Scientist: The target is an acyl carrier protein from Gammaproteobacteria: MSNVVRDFIVSLLEKKQAIPAVLDINDYRFMESGHIDSLAVMKFILQIEDKFDIEISDEDMLSQQFQTVGGLSAIVNEKIGLK

The starting antibody Fv is: VH: EVQLVESGGGLIQPGGSLRLSCAASGLTVSKNKMSWVRQAPGKGLEWVSVIKSRGGTEYADSVKGRFTISRDNSKNTLYLQMNSLRAEDTAVYYCARSQEYIDSWGQGTLVTVSS VL: DIQMTQSPSSLSASVGDRVTITCQASQDVLKFLNWYQQKPGKAPKLLIYDATNLETGVPSRFSGSGSGTDFTFTISSLQPEDIATYYCQQSYGTDWTFGQGTRLEIK

Co-folded model of the target and the binder:
Amino acid sequence: MSNVVRDFIVSLLEKKQAIPAVLDINDYRFMESGHIDSLAVMKFILQIEDKFDIEISDEDMLSQQFQTVGGLSAIVNEKIGLK
Amino acid sequence: EVQLVESGGGLIQPGGSLRLSCAASGLTVSKNKMSWVRQAPGKGLEWVSVIKSRGGTEYADSVKGRFTISRDNSKNTLYLQMNSLRAEDTAVYYCARSQEYIDSWGQGTLVTVSS
Amino acid sequence: DIQMTQSPSSLSASVGDRVTITCQASQDVLKFLNWYQQKPGKAPKLLIYDATNLETGVPSRFSGSGSGTDFTFTISSLQPEDIATYYCQQSYGTDWTFGQGTRLEIK
Repeated sequence: MSNVVRDFIVSLLEKKQAIPAVLDINDYRFMESGHIDSLAVMKFILQIEDKFDIEISDEDMLSQQFQTVGGLSAIVNEKIGLK
Repeated sequence: EVQLVESGGGLIQPGGSLRLSCAASGLTVSKNKMSWVRQAPGKGLEWVSVIKSRGGTEYADSVKGRFTISRDNSKNTLYLQMNSLRAEDTAVYYCARSQEYIDSWGQGTLVTVSS
Repeated sequence: DIQMTQSPSSLSASVGDRVTITCQASQDVLKFLNWYQQKPGKAPKLLIYDATNLETGVPSRFSGSGSGTDFTFTISSLQPEDIATYYCQQSYGTDWTFGQGTRLEIK
């Protein structure tokens, strides 16, 4: 289980504001919580894409997986593996 | 097997220009994040530049504006155009596959900048 | 710019010794820290990636640990072929940086 992608995503979120104490960080919903709003989401995604040299598609962004830290981490790990 | 072979190094005067080439086999340059890393004689390693698989480029501050990284996908070759060369650019220049870390290195080509 | 500081700058040890090299980052790099070996006259070679993972084909006497700003590289039992300079390198930022290197010699 790779933690480096999740750790990077968490680090970006924590630079913006603290993440509330949760039982499992993988379940944190960064848009629904208001942590990342619709104006900021493209910058957030571009930072992830740049870090890992991957592309996150519109389909990915509309997926249920995208909504949580764990799900987004899984999307990114899949993209890394395809390269 | 991945192989990276640099060429184009040599002796050049300050202010001169030189283009380095890196011929790749066992990987596709356009599908990989590729870097140049240099090492001055007797000194440590210094990252110089990267070209990302999607084409974006970044440069170390010490070379920004003077060096240009590029690739020719039909020849599977990475380039480094070096202009306005200075004595402090004297180094062995390595071509590298640099995805999440550097997992493949060439053997290097020496650039000497001296009057 | 993330500065990487290695300690010691040089080291002399006997065959069979445990060797430890440290690397300190000027800011948090999570686990994005890699270790390279460079033998005299050769290109560098990746040994350890993401702080703790051994690259394929690298002997098990090599290991890495740490996260954040403080990292350690260890050779559990030094062998004659381990004469080299060792570099840490952060891959957290867009501008990758290397430590100054640690030159390892055999007594």

Where do they meet?

Colleague: The light chain (LC) covers a helical patch including target Val4, Phe8 and Phe52, while the heavy chain (HC) meets acidic Glu49, Asp50 and Asp53. Numbering is sequential along each chain. All structures and binding changes here are computed predictions, not measurements.

Scientist: The first trial is LC Y92M. What does the tyrosine touch?

Colleague: It rests on target Phe8 and hydrogen-bonds to Lys15. With methionine, computed binding goes down. The Phe8 contact survives, but losing the hydroxyl's bond probably costs something.

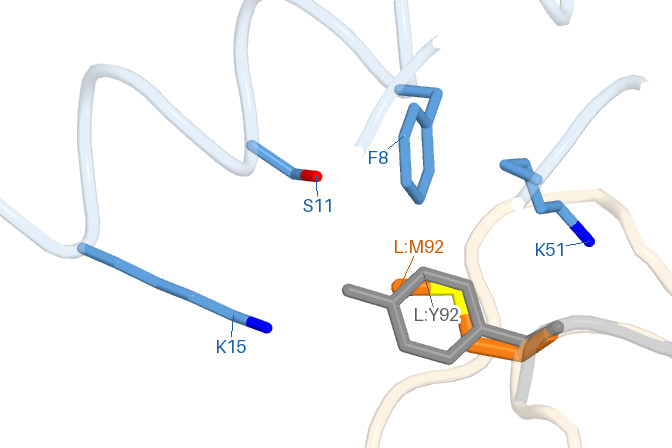
LC Y92M near target Phe8 and Lys15, with the old side chain gray, the new orange and target residues blue. In every panel, a dashed line is a polar contact in that particular model; the text follows the consensus of the predictions, so the two can differ.

Scientist: What about HC S53T with LC T52D/N53S?

Colleague: HC Ser53 makes backbone and side-chain hydrogen bonds to target Asp53; neither LC residue has a lasting contact. The trio comes out ahead in the prediction and becomes the working design. Threonine keeps both bonds, LC Ser53 grazes target Ser2, and HC Arg54 loses its salt bridge to Glu49. No single replacement can take the credit.

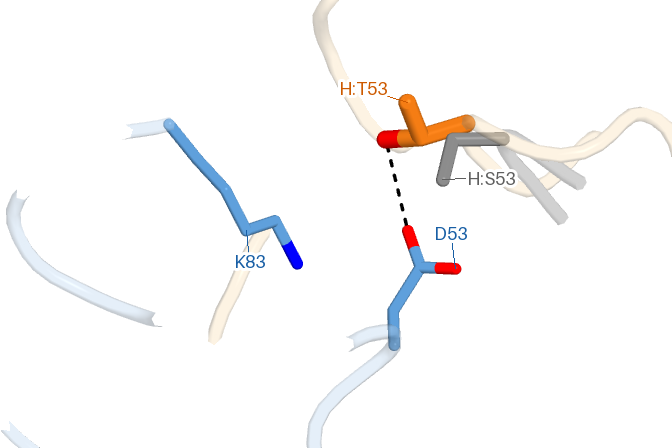
HC S53T beside target Asp53 and Lys83.

Scientist: And HC R54Q?

Colleague: The arginine now only brushes target Asp53, Ile54 and Glu55. Predicted binding is about level, so arginine stays. Glutamine just grazes Asp53, suggesting there was little to lose.

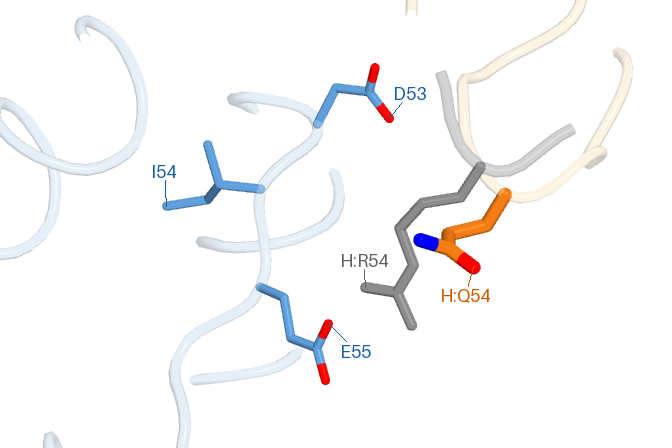
HC R54Q near target Asp53, Ile54 and Glu55.

Scientist: Suppose that loosely placed arginine is changed by HC R54K.

Colleague: Computed binding goes up, and lysine joins the working design. It lies against target Glu55. Perhaps the shorter side chain places its positive charge better beside that acid.

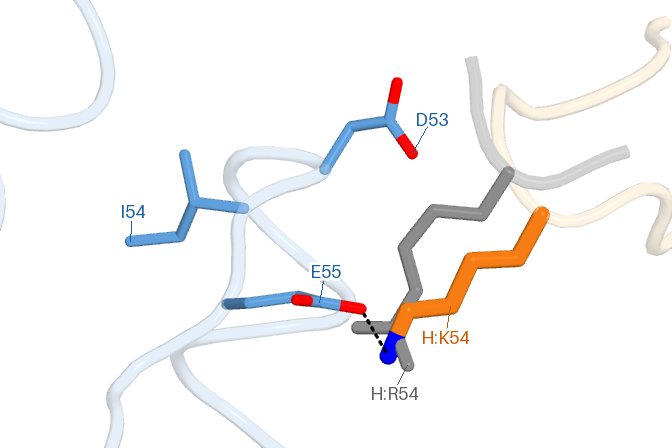
HC R54K near target Asp53, Ile54 and Glu55.

Scientist: How does LC K31L fare?

Colleague: Lys31 leans on target Ser2. The variant is predicted to bind far worse. Leucine shifts to Val4, and HC Glu100 gains a salt bridge to target Lys83, so the contacts don't explain the drop.

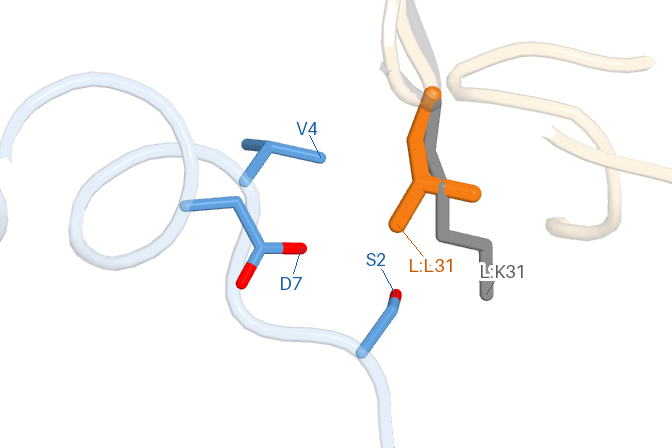
LC K31L near target Ser2, Val4 and Asp7.

Scientist: Take HC T53I with LC L30F/F32A.

Colleague: HC Thr53 bonds to target Asp53. LC Leu30 touches target Asp7 and Ser11, and LC Phe32 nestles against Val4, Phe8, Lys51 and Phe52. This set comes out far behind in the prediction, with no reliable placement on the target. Removing such a well-connected ring is a plausible cause, but the three effects can't be separated.

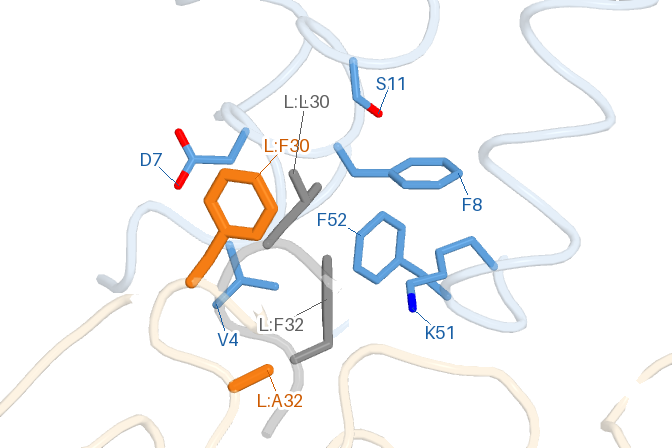
LC L30F/F32A by target Val4, Asp7, Phe8, Ser11, Lys51 and Phe52.

Scientist: What happens with HC G56K?

Colleague: The glycine has no persistent target contact. The variant is predicted to bind better and becomes the working design. Lysine forms a salt bridge with target Asp50, while HC Lys52 adds a hydrogen bond to that residue's backbone. Extra positive charge seems to suit this acidic spot.

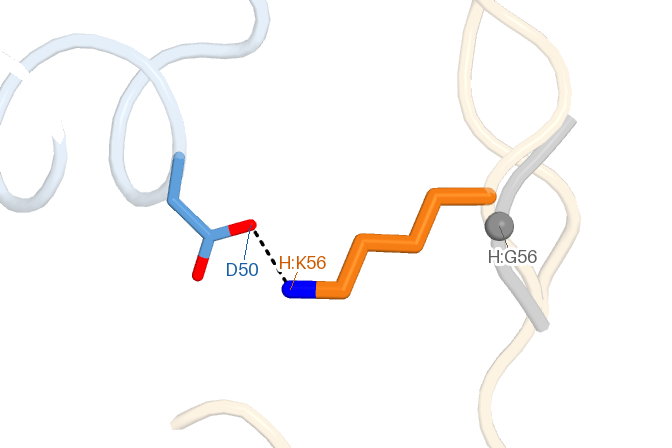
HC G56K beside target Asp50.

Scientist: And LC D50Y?

Colleague: The aspartate sits against target Val4. Computed binding hardly moves, so it stays. Tyrosine touches the same valine, its ring apparently adding nothing useful.

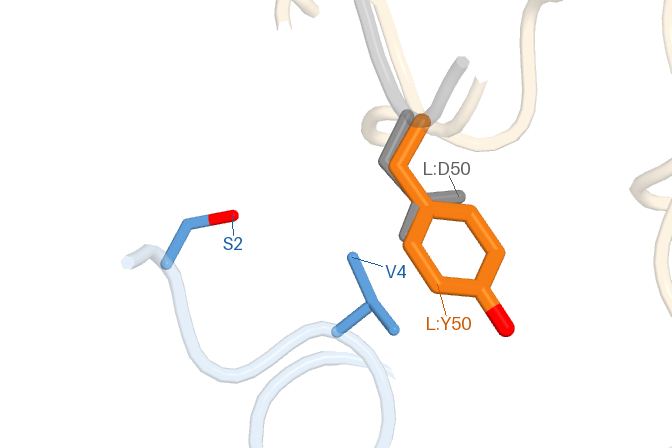
LC D50Y near target Ser2 and Val4.

Scientist: What does LC L30W/D50S/Y92S do?

Colleague: Leu30 now contacts target Asp7, Phe8 and Ser11; LC Asp50 meets Val4; and Tyr92 engages Phe8 and Lys15. Computed binding goes down sharply, and the pose becomes uncertain. Tryptophan may crowd the helix while serine at 92 uncovers Phe8, though neither effect is isolated.

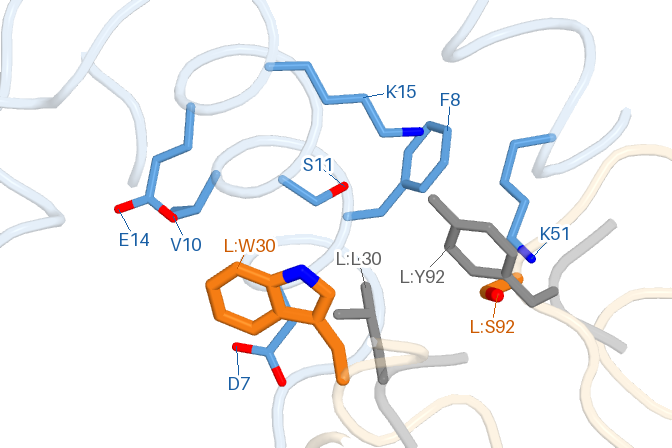
LC L30W/Y92S by target Asp7, Phe8, Ser11 and Lys15.

Scientist: How about LC S91G?

Colleague: Ser91 hydrogen-bonds through its backbone to target Lys51. The prediction is essentially unchanged, and serine remains. Glycine keeps the bond, which needs no side chain.

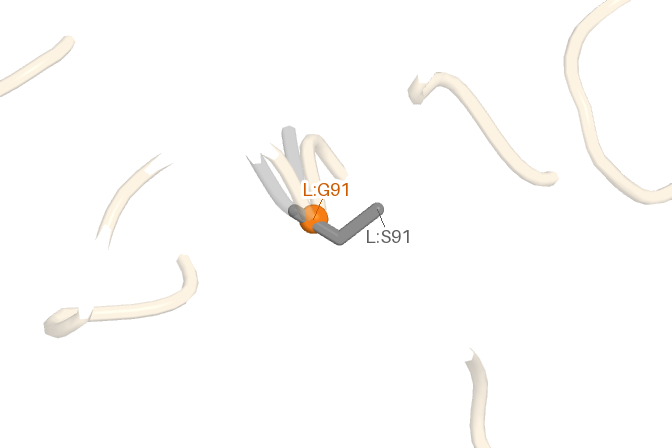
LC S91G, with no target residue close enough to draw.

Scientist: And LC S91Q, at that same backbone contact?

Colleague: It comes out far behind in the prediction. The bond to target Lys51 persists, so the contacts give no reason. Since serine and glycine both fit, glutamine may be too large.

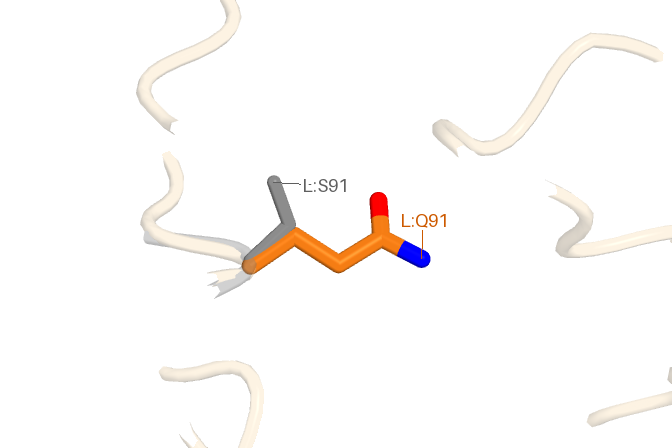
LC S91Q, with no target residue near enough to show.

Scientist: What about HC T53Q?

Colleague: Threonine has its two hydrogen bonds to target Asp53. With glutamine, the design is predicted to bind much worse. It touches Asp53 and Lys83, but both bonds vanish. HC Lys52 also loses its bond to the target Asp50 backbone, HC Lys54 leaves Glu55, and HC Gln99 loses a hydrogen bond to Lys83. The loop probably sits differently.

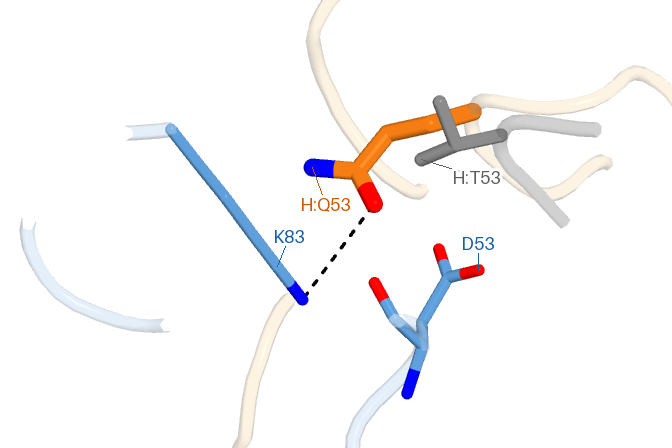
HC T53Q beside target Asp53 and Lys83.

Scientist: What if LC Y92L replaces the tyrosine that meets target Phe8 and Lys15?

Colleague: Computed binding goes down steeply. Leucine keeps Phe8 and gains a backbone bond to target Lys51, but the Lys15 bond goes, and LC Leu30 slips off Asp7. As with methionine, hydrophobic contact alone seems insufficient.

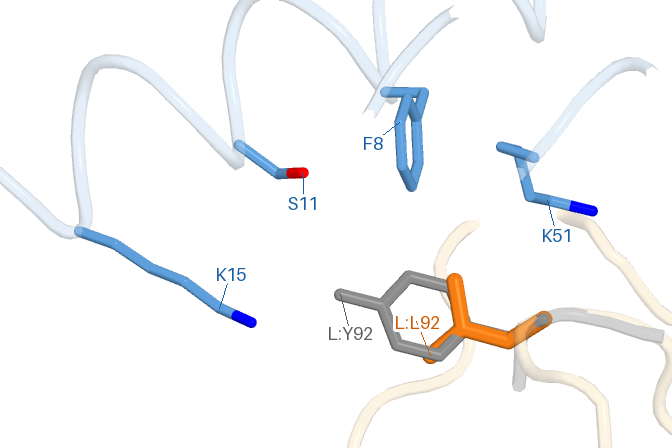
LC Y92L near target Phe8, Lys15 and Lys51.

Scientist: And HC T53Y, in place of the threonine doubly bonded to target Asp53?

Colleague: It roughly ties in the prediction, so threonine stays. Tyrosine keeps only the backbone bond. HC Lys52 gains contact with Asp53, and HC Gln99 trades its Lys83 bond for one to the target Phe52 backbone, still touching Lys83. These gains may compensate, and size alone seems not to explain glutamine's result here.

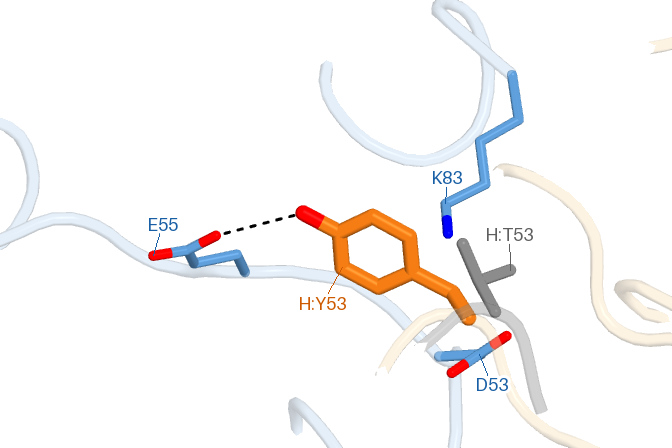
HC T53Y near target Asp53, Glu55 and Lys83.

Scientist: What of LC D50S on its own?

Colleague: It replaces the aspartate against target Val4, and predicted binding holds about steady; the working design stands. Serine only skims Val4, while HC Thr53 takes over from HC Gln99 in bonding to target Lys83. The position looks tolerant, so the earlier triple's drop likely came from positions 30 or 92.

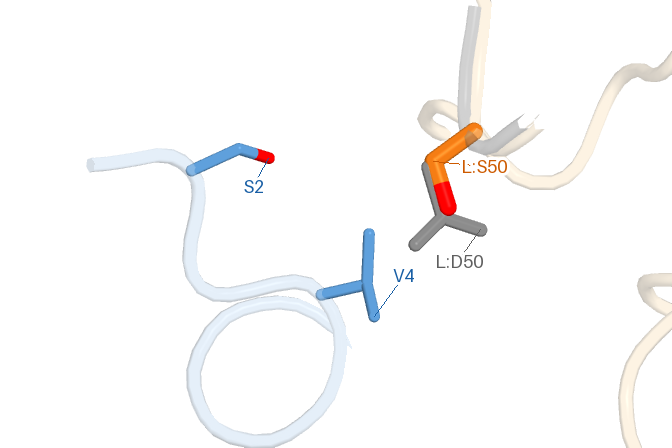
LC D50S near target Ser2 and Val4.

Scientist: And LC L30H?

Colleague: Leucine lies along target Asp7, Phe8 and Ser11. Histidine is predicted to bind far worse, with no dependable pose. A flat, polar ring may fit this helix face poorly. Every variant with a ring here falls far behind, though only this one isolates the position.

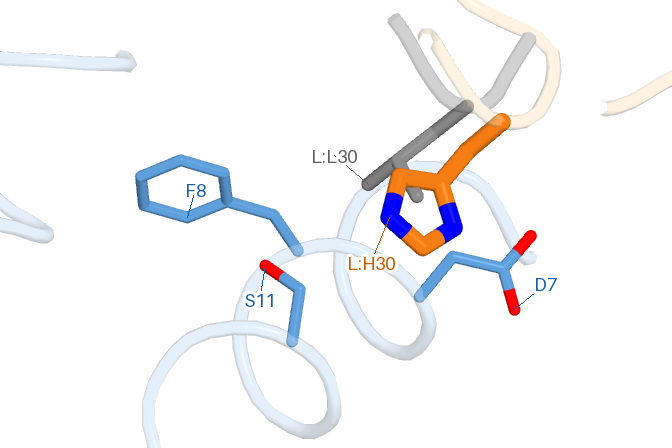
LC L30H beside target Asp7, Phe8 and Ser11.

Scientist: Which design is best overall?

Colleague: The one carrying HC S53T/R54K/G56K and LC T52D/N53S. It is predicted to bind far better than the start, with a confidently modelled interface in which HC Lys54 also forms a salt bridge to target Glu55. Its sequence is: VH: EVQLVESGGGLIQPGGSLRLSCAASGLTVSKNKMSWVRQAPGKGLEWVSVIKTKGKTEYADSVKGRFTISRDNSKNTLYLQMNSLRAEDTAVYYCARSQEYIDSWGQGTLVTVSS VL: DIQMTQSPSSLSASVGDRVTITCQASQDVLKFLNWYQQKPGKAPKLLIYDADSLETGVPSRFSGSGSGTDFTFTISSLQPEDIATYYCQQSYGTDWTFGQGTRLEIK

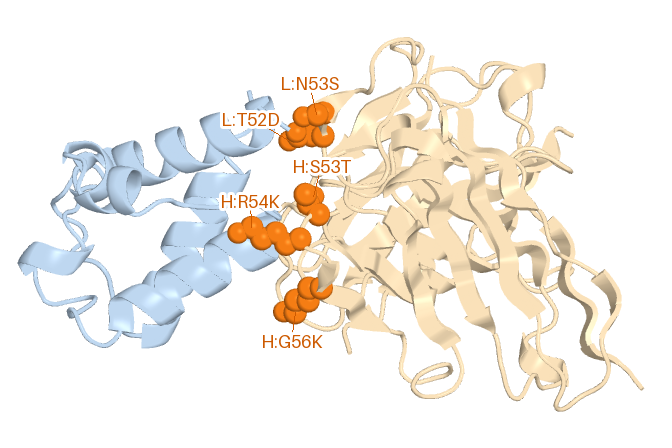
The final complex, with the target pale blue, the binder pale orange and side chains changed from the start as orange spheres.

Scientist: So what does this target want?

Colleague: The predictions favor hydrophobic cover around target Phe8: leucine at LC 30, phenylalanine at LC 32, and tyrosine at LC 92, which also reaches Lys15. On the acidic side, they favor lysines at HC 52, 54 and 56 facing target Asp50 and Glu55, and a residue at HC 53, such as threonine, that preserves the backbone bond to Asp53. LC 91 does best small, LC 31 prefers lysine to leucine, and LC 50 is permissive. They disfavor rings at LC 30, methionine or leucine at LC 92, and glutamine at LC 91 or HC 53.